Designing an antibody Fv against YgaV

How does an antibody grip a surface that offers little bulky hydrophobic material? The site considered here, on the HTH-type transcriptional regulator YgaV of Escherichia coli, is largely helical and mixes small residues such as alanine and serine with long polar and charged side chains. Any polar group that a binder buries gives up its contact with water, and that cost has to be repaid. All structures and binding outcomes described here are computed rather than measured.

Target sequence: MTELAQLQASAEQAAALLKAMSHPKRLLILCMLSGSPGTSAGELTRITGLSASATSQHLARMRDEGLIDSQRDAQRILYSIKNEAVNAIIATLKNVYCP

Starting design: VH: EVQLVESGGGLVQPGGSLRLSCAASGFTFSNYLMNWVRQAPGKGLEWVGEIDTSGPSYTTHYAESVKGRFTISRDDSKNSLYLQMNSLKTEDTAVYYCARLPRVYIGGDPYPSYFDPWGQGTTVTVSS VL: DIVMTQTPLSLSVTPGQPASISCKSSQSVVDDDGYTYLNWVLQKPGQSPQRLIYEASKRASGVPDRFSGSGSGTDFTLKISRVEAEDVGVYYCMQSLVGYTFGQGTKLEIK

Modelled complex:
Amino acid sequence: MTELAQLQASAEQAAALLKAMSHPKRLLILCMLSGSPGTSAGELTRITGLSASATSQHLARMRDEGLIDSQRDAQRILYSIKNEAVNAIIATLKNVYCP
Amino acid sequence: EVQLVESGGGLVQPGGSLRLSCAASGFTFSNYLMNWVRQAPGKGLEWVGEIDTSGPSYTTHYAESVKGRFTISRDDSKNSLYLQMNSLKTEDTAVYYCARLPRVYIGGDPYPSYFDPWGQGTTVTVSS
Amino acid sequence: DIVMTQTPLSLSVTPGQPASISCKSSQSVVDDDGYTYLNWVLQKPGQSPQRLIYEASKRASGVPDRFSGSGSGTDFTLKISRVEAEDVGVYYCMQSLVGYTFGQGTKLEIK
Repeated sequence: MTELAQLQASAEQAAALLKAMSHPKRLLILCMLSGSPGTSAGELTRITGLSASATSQHLARMRDEGLIDSQRDAQRILYSIKNEAVNAIIATLKNVYCP
Repeated sequence: EVQLVESGGGLVQPGGSLRLSCAASGFTFSNYLMNWVRQAPGKGLEWVGEIDTSGPSYTTHYAESVKGRFTISRDDSKNSLYLQMNSLKTEDTAVYYCARLPRVYIGGDPYPSYFDPWGQGTTVTVSS
Repeated sequence: DIVMTQTPLSLSVTPGQPASISCKSSQSVVDDDGYTYLNWVLQKPGQSPQRLIYEASKRASGVPDRFSGSGSGTDFTLKISRVEAEDVGVYYCMQSLVGYTFGQGTKLEIK
């Protein structure tokens, strides 16, 4: 009874995480952050090839979904992966697509 | 009151240089992405470039038409945005506006992606 | 670059009548998440540009509800349900997905 309800809730959480990651530009951002924690929005904008506005939308969405966190360092905002499951997923994807 | 005031426009010959300034007030300047947009006489709006908040080594991006000739910089201690224009051409003749992207809305929804406010503009004339 | 094409380029409207402006982009300005990077900007005579619509259909703060935006993909429309004298000016669409590109503008006049 409670085991089935817990499994269903866990599936919802996992699905939400995967949905938040399932964008090519977000995967590029997450790949960069997994290798270089503390990367600025400007550097991430360059990697995505999107406008600063569009990149900031993705960053805001990923932060609101709990995938990444932001931290002020003097006059800039630096991003890092917050959810360790994201690091594991990125590592797996790298092993599959970047042997 | 949030304000952006451009200055430094004037008449310059082709191949010349000019430096525009934009003075900001009424908001925490260092927290906002800043942009330059221009409007040739009788023409529409054209984005020139942007500068982010990742100082002290800021990231900039430019329209292809000005890349390599124009440089955007900012001095957050003076609440000022700058546009250095080199190798000017007659087609650079325009009113130049500085424009702010709104700060990210904290929480739920994505923040708006429109320029607000715009400055009053400064006129650059490149006369052959 | 994403090219933005507006029609008509000029519009003359009797006060109180509706107006409609079309904007087409050369490629989709809708992200895979469903976000639409389409904006409308108004430049009144003798003034600098000002915000109007963002995300295709959302009014910026202070914009009257007679202004509405719609559309998806590559085709977008700005409508004014009842044009007033203060609505005169040039209306631009702008995409903000890859760089920033403006349409040619639509001049709205009162006849």

HC and LC mark residues of the binder's heavy and light chains, numbered sequentially along each chain as shown rather than by an antibody convention. The starting design cannot be placed on YgaV with confidence, and each variant is made from, and compared with, the best design so far.

1. HC S30 lies in CDR-H1 and, with the pose unsettled, has no known partner on the target. What does HC S30->H do? Result: The variant is probably a poorer predicted binder, and serine stays. Histidine offers a larger polar group that can donate or accept hydrogen bonds, but the placement remains uncertain, so no contact explains the apparent decline.

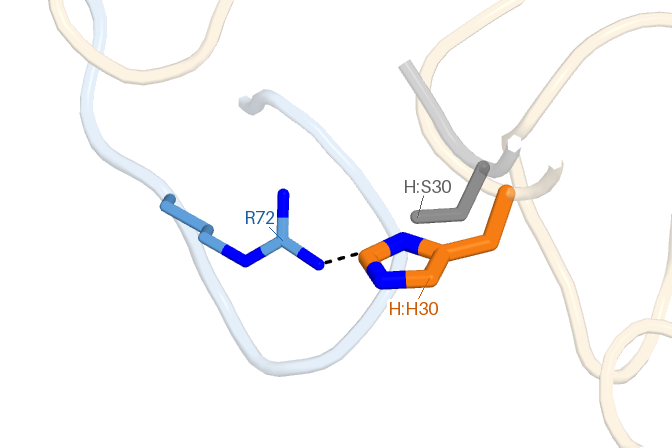
HC S30->H is shown with target R72, with the old side chain in gray, the new one in orange and the target in blue. Here and below, any dashes link polar atoms that lie close in one sampled model; a bond that most other predictions lack is treated as absent in the text.

2. HC Y111, in CDR-H3, likewise has no contacts that can be assigned. How does HC Y111->Q, which trades an aromatic ring for a flexible amide, compare? Result: The two designs are about level by the score, and the starting design is retained. A reliable pose is still lacking. The ring seems to matter little at this stage, though that says little about its role in a settled complex.

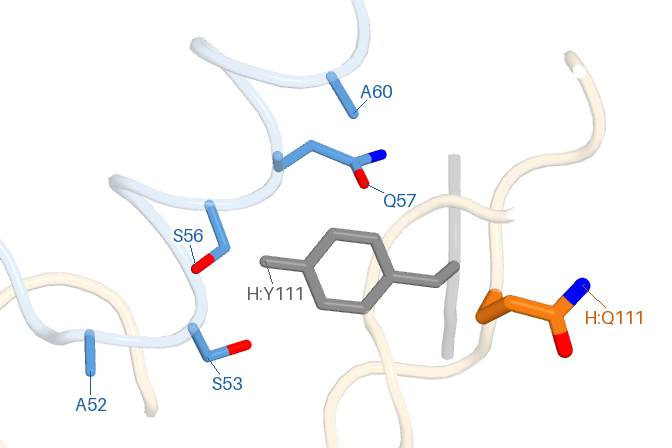
HC Y111->Q is shown with target A52, S53, S56, Q57 and A60.

3. LC V98 is a small, branched hydrophobic residue in CDR-L3 with no established target contact. What follows from LC V98->S? Result: The calculation disfavors it, so valine is kept. Serine replaces nonpolar surface with a hydroxyl and may loosen the loop, but without a trustworthy pose this is only conjecture.

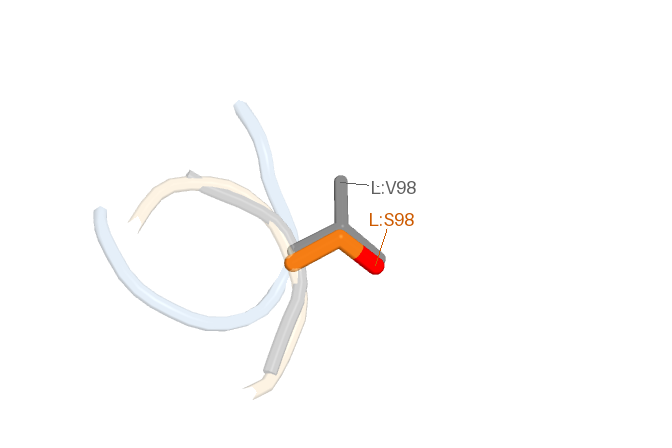
LC V98->S is shown with the old binder laid onto the new pose, and no target residue is near enough to draw.

4. LC Y37 sits in CDR-L1, its partners also undetermined. What is the effect of LC Y37->M? Result: This variant is inferior by the score and is set aside. Its position on the target is again unresolved. Methionine is hydrophobic but lacks tyrosine's rigid, flat ring and its hydroxyl, and either loss could be responsible.

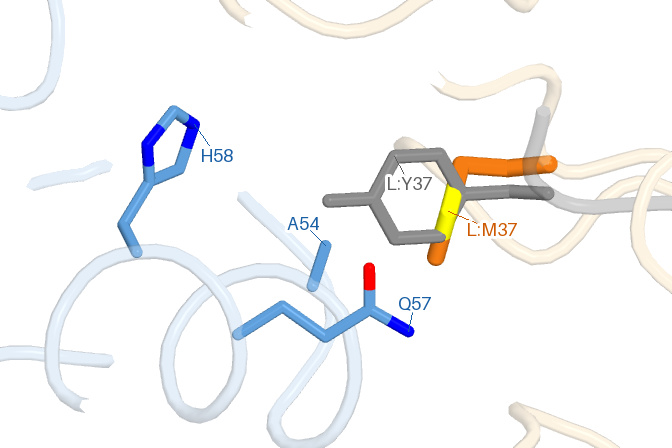
LC Y37->M is shown with target A54, Q57 and H58.

5. LC Y100 belongs to CDR-L3, and what it touches in the starting design is unknown. How does LC Y100->I fare? Result: Isoleucine gives a poorer predicted binder, and tyrosine remains. No dependable pose emerges to show why. A branched aliphatic side chain may be unable to replace the reach, flat surface or hydrogen bonding of tyrosine.

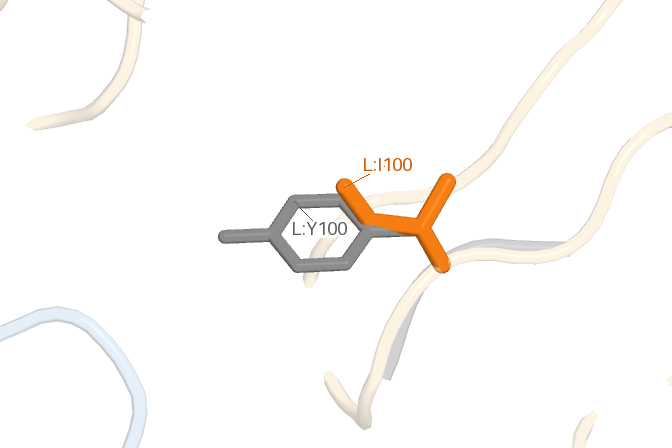
LC Y100->I is shown with the old binder superimposed on the new pose, with no target residue within drawing range.

6. LC S96, also in CDR-L3, has no assignable contact. What happens with LC S96->I, which makes a small polar residue larger and hydrophobic? Result: The variant is favored by the calculation and becomes the best design so far. The complex now has a pose that can be interpreted, in which the backbone of LC I96 hydrogen-bonds to target S51. Since this bond does not use the side chain, the benefit is probably indirect: isoleucine may hold CDR-L3 in a shape that presents its main chain to the target.

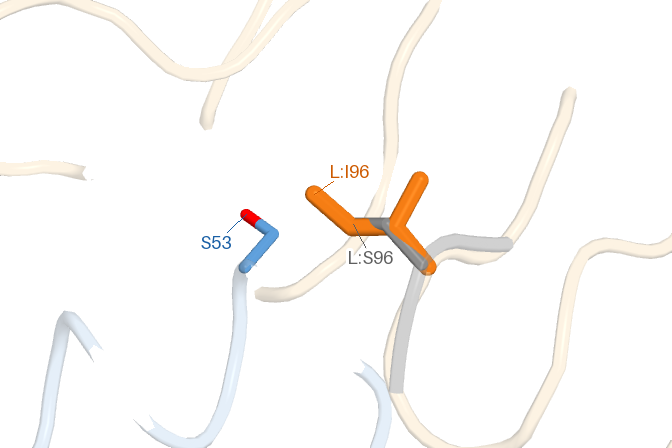
LC S96->I is shown with target S53.

7. With LC I96 in place, LC D33 in CDR-L1 forms salt bridges with target R26 and R61 and rests against R61. What does LC D33->E, the same charge on a longer side chain, do? Result: It is probably inferior by the score, and aspartate is retained. Glutamate keeps those contacts but comes close to the like charge of target E65. Nearby, LC D31 loses its hydrogen bonds to target H23 and H58 and pairs with R61 instead. HC T59 and HC Y105 gain packing against target G42 and D64, respectively, while HC V104 loses its packing against target S56. Charge repulsion and the disturbance of LC D31 may outweigh the gains.

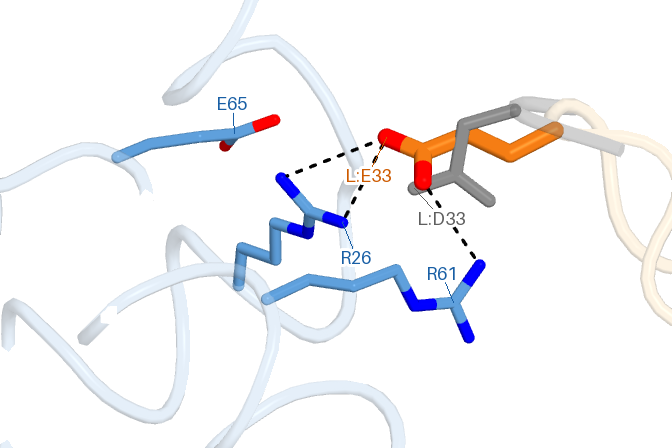
LC D33->E is shown with target R26, R61 and E65.

8. HC P110, in CDR-H3, makes no consistent contact with the target. How does HC P110->Y compare? Result: The variant is a better predicted binder, and tyrosine is carried forward alongside LC I96. The new residue has no steady partner either, and the differences appear elsewhere. HC E50 gains a hydrogen bond to the backbone of target A52, while HC T59 and HC H61 settle against target G42 and T45, respectively. HC R103 gives up its packing against target A41 and its hydrogen bonds to T45 and S56. Proline restricts the backbone, so replacing it plausibly lets the loop adjust and the heavy chain sit differently.

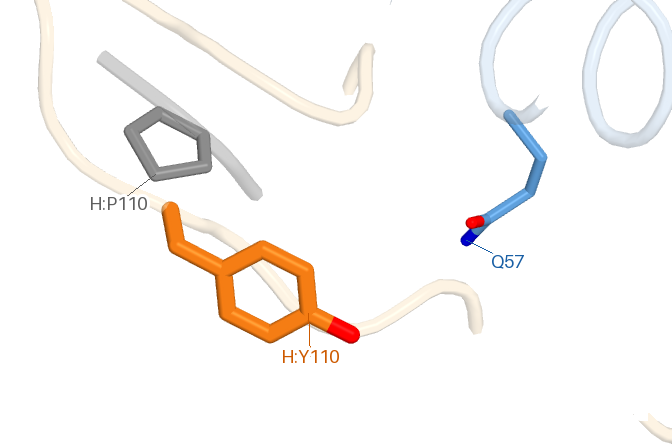
HC P110->Y is shown with target Q57.

9. HC Y110 now occupies that position without a lasting target contact. What comes of HC Y110->H, which supplies a smaller ring containing nitrogen? Result: Histidine is far superior by the score, so the best design so far now carries HC H110 and LC I96. HC H110 hydrogen-bonds to target D64, while HC Y105 loses its own bond to D64 and its packing against target A60. HC D52 gains a hydrogen bond to target T45 as HC H61 stops packing there, and HC L101 comes to rest against target S53. The imidazole probably presents a donor at a distance and angle that suit the carboxylate, which proline cannot do and the longer tyrosine does not. The accompanying shifts may also contribute.

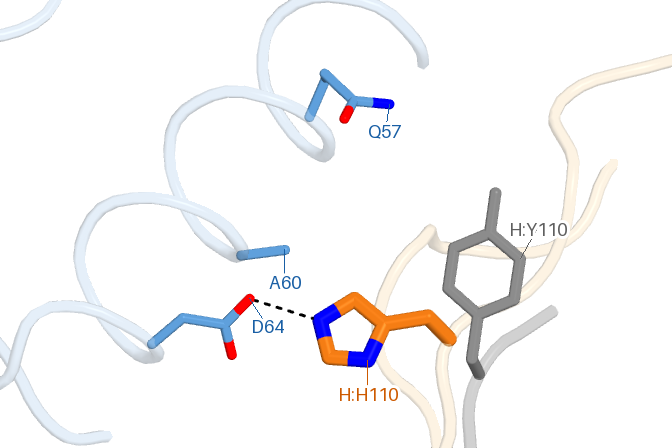
HC Y110->H is shown with target Q57, A60 and D64.

10. LC Y35, in CDR-L1, lies against target Q57 and hydrogen-bonds to it. What is the effect of LC Y35->I? Result: The calculation strongly disfavors the substitution, and it is dropped. Isoleucine loses both interactions with target Q57 and only grazes R61. HC L33 no longer packs against target S53, and HC E50 loses its hold on target A52. New contacts form between HC S54 and target R76, HC Y58 and target Q75, and HC R103 and the backbone of target A41, but apparently do not compensate. Tyrosine likely suits glutamine because it offers the amide both a flat face and a hydrogen-bonding partner.

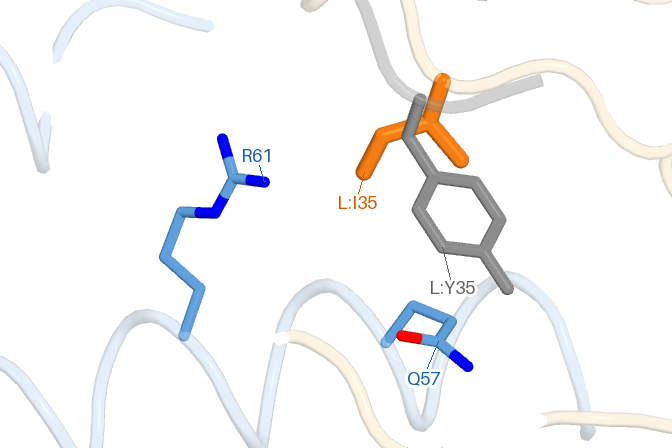
LC Y35->I is shown with target Q57 and R61.

11. LC D31, in the same loop, hydrogen-bonds to target H23 and H58. How does LC D31->P fare? Result: This is a far poorer predicted binder, and aspartate stays. The Fv can no longer be placed reliably. Proline has no side-chain acceptor to offer the histidines and also constrains the backbone, so lost hydrogen bonds, a distorted CDR-L1 or both could account for the decline.

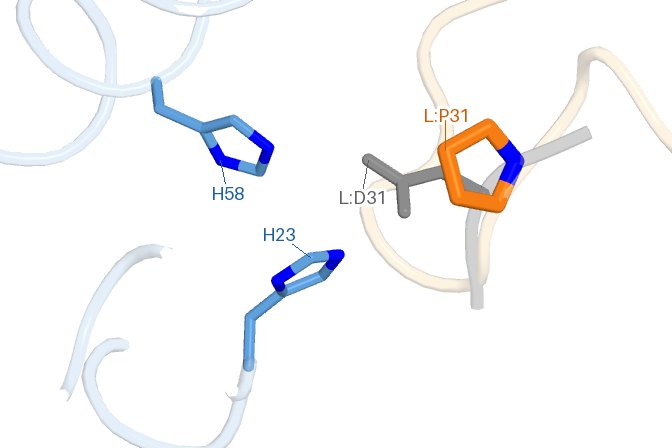
LC D31->P is shown with target H23 and H58.

12. LC D33 still forms salt bridges with target R26 and R61. What does LC D33->E do now that the design carries HC H110? Result: The variant is far inferior by the score and is not kept. The salt bridges survive, but LC D31 again loses its hydrogen bond to target H23. Also lost are the packing of HC L33 against target S53 and the main-chain bond between HC G55 and target Q75. HC S54 gains contact with target R76, and HC Y58 and HC D76 with target Q75. Both glutamate variants disturb LC D31, which suggests that the longer side chain keeps its arginine partners at the expense of the surrounding fit. The contacts do not clearly explain why the penalty is larger here.

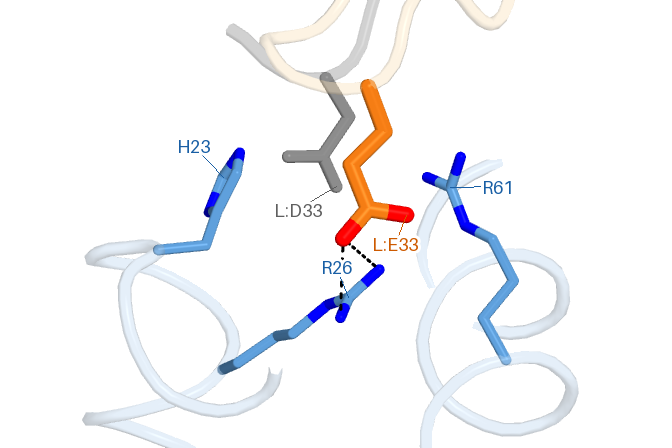
LC D33->E is shown with target H23, R26 and R61.

13. HC S54, in CDR-H2, hydrogen-bonds to the backbone of target I77, which lies in a strand. What follows from HC S54->W? Result: Tryptophan is strongly disfavored by the calculation, and serine is retained. The pose becomes uncertain, so no new contacts can be assigned. A small hydroxyl can approach a strand's backbone closely, whereas a bulky indole probably cannot fit the same space or reproduce the bond.

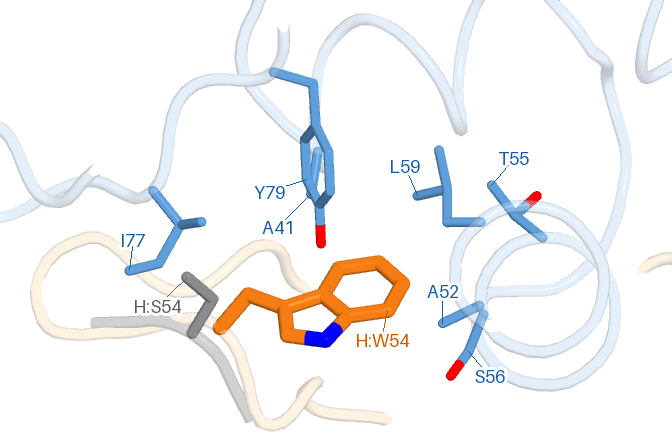
HC S54->W is shown with the old binder laid onto the new pose, among target residues including A41, A52, S56, I77 and Y79.

14. LC I96 hydrogen-bonds through its backbone to target S51. What happens with LC I96->W, a larger hydrophobic residue? Result: A far poorer predicted binder results, and isoleucine stays. The complex loses its well-defined pose. Of the three residues tried here, only isoleucine gives one, so the position seems to depend on size and shape as well as hydrophobicity. Serine may support CDR-L3 too little, and tryptophan may crowd it.

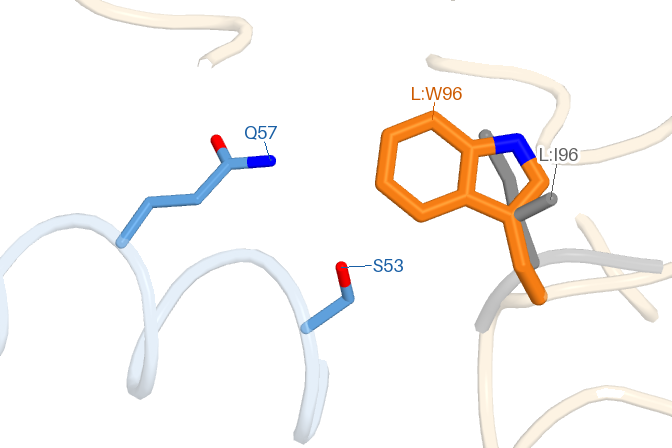
LC I96->W is shown with target S53 and Q57, the old binder overlaid on the new pose.

The best design overall is variant 9, which differs from the start by LC S96->I + HC P110->H. It is a far better predicted binder than the starting design, although its modelled interface is only moderately confident.

Final design: VH: EVQLVESGGGLVQPGGSLRLSCAASGFTFSNYLMNWVRQAPGKGLEWVGEIDTSGPSYTTHYAESVKGRFTISRDDSKNSLYLQMNSLKTEDTAVYYCARLPRVYIGGDHYPSYFDPWGQGTTVTVSS VL: DIVMTQTPLSLSVTPGQPASISCKSSQSVVDDDGYTYLNWVLQKPGQSPQRLIYEASKRASGVPDRFSGSGSGTDFTLKISRVEAEDVGVYYCMQILVGYTFGQGTKLEIK

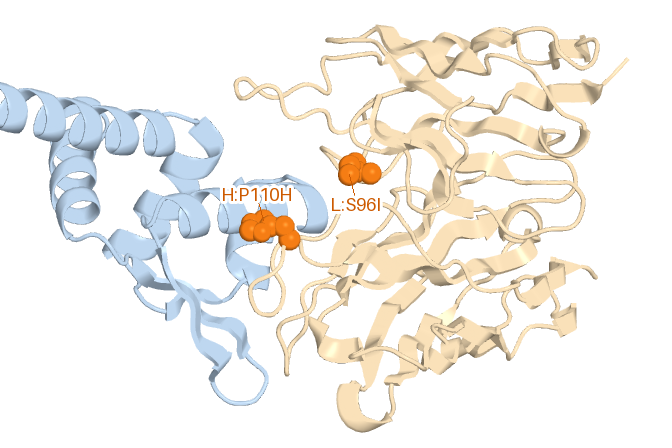
The whole final complex is shown with YgaV in pale blue, the binder in pale orange and the side chains from LC S96->I + HC P110->H as orange spheres.

What, then, does YgaV want from a binder? In the light chain, the predictions favor polar groups of well-matched length in CDR-L1: aspartate at LC 31 for target H23 and H58, aspartate at LC 33 for target R26 and R61, and tyrosine at LC 35 for target Q57. In CDR-L3 they favor a medium-sized, branched hydrophobic residue at LC 96, whose backbone joins that of LC L97 in bonding to target S51. They also favor keeping LC Y37, which in the final model lies against target A54, and LC Y100, which covers target S51 and S53, though both were varied only before a pose was established.

In the heavy chain, the predictions favor histidine at HC 110 as a partner for target D64, and a small hydroxyl side chain at HC 54 for the backbone of target I77. Other modelled contacts were not tested by substitution. These include nonpolar packing by HC L33, L101 and V104 along the target helix from A52 to A60, and hydrogen bonds from HC E50, D52 and R103 to target A52, T45 and Y79, respectively.

The calculations argue against tryptophan at HC 54 or LC 96, proline at LC 31 or HC 110, serine at LC 96 or LC 98, and replacing the interface tyrosines of the light chain with nonaromatic hydrophobic residues. They also argue against lengthening LC D33 to glutamate, a substitution that preserves its own salt bridges yet costs the contacts around it.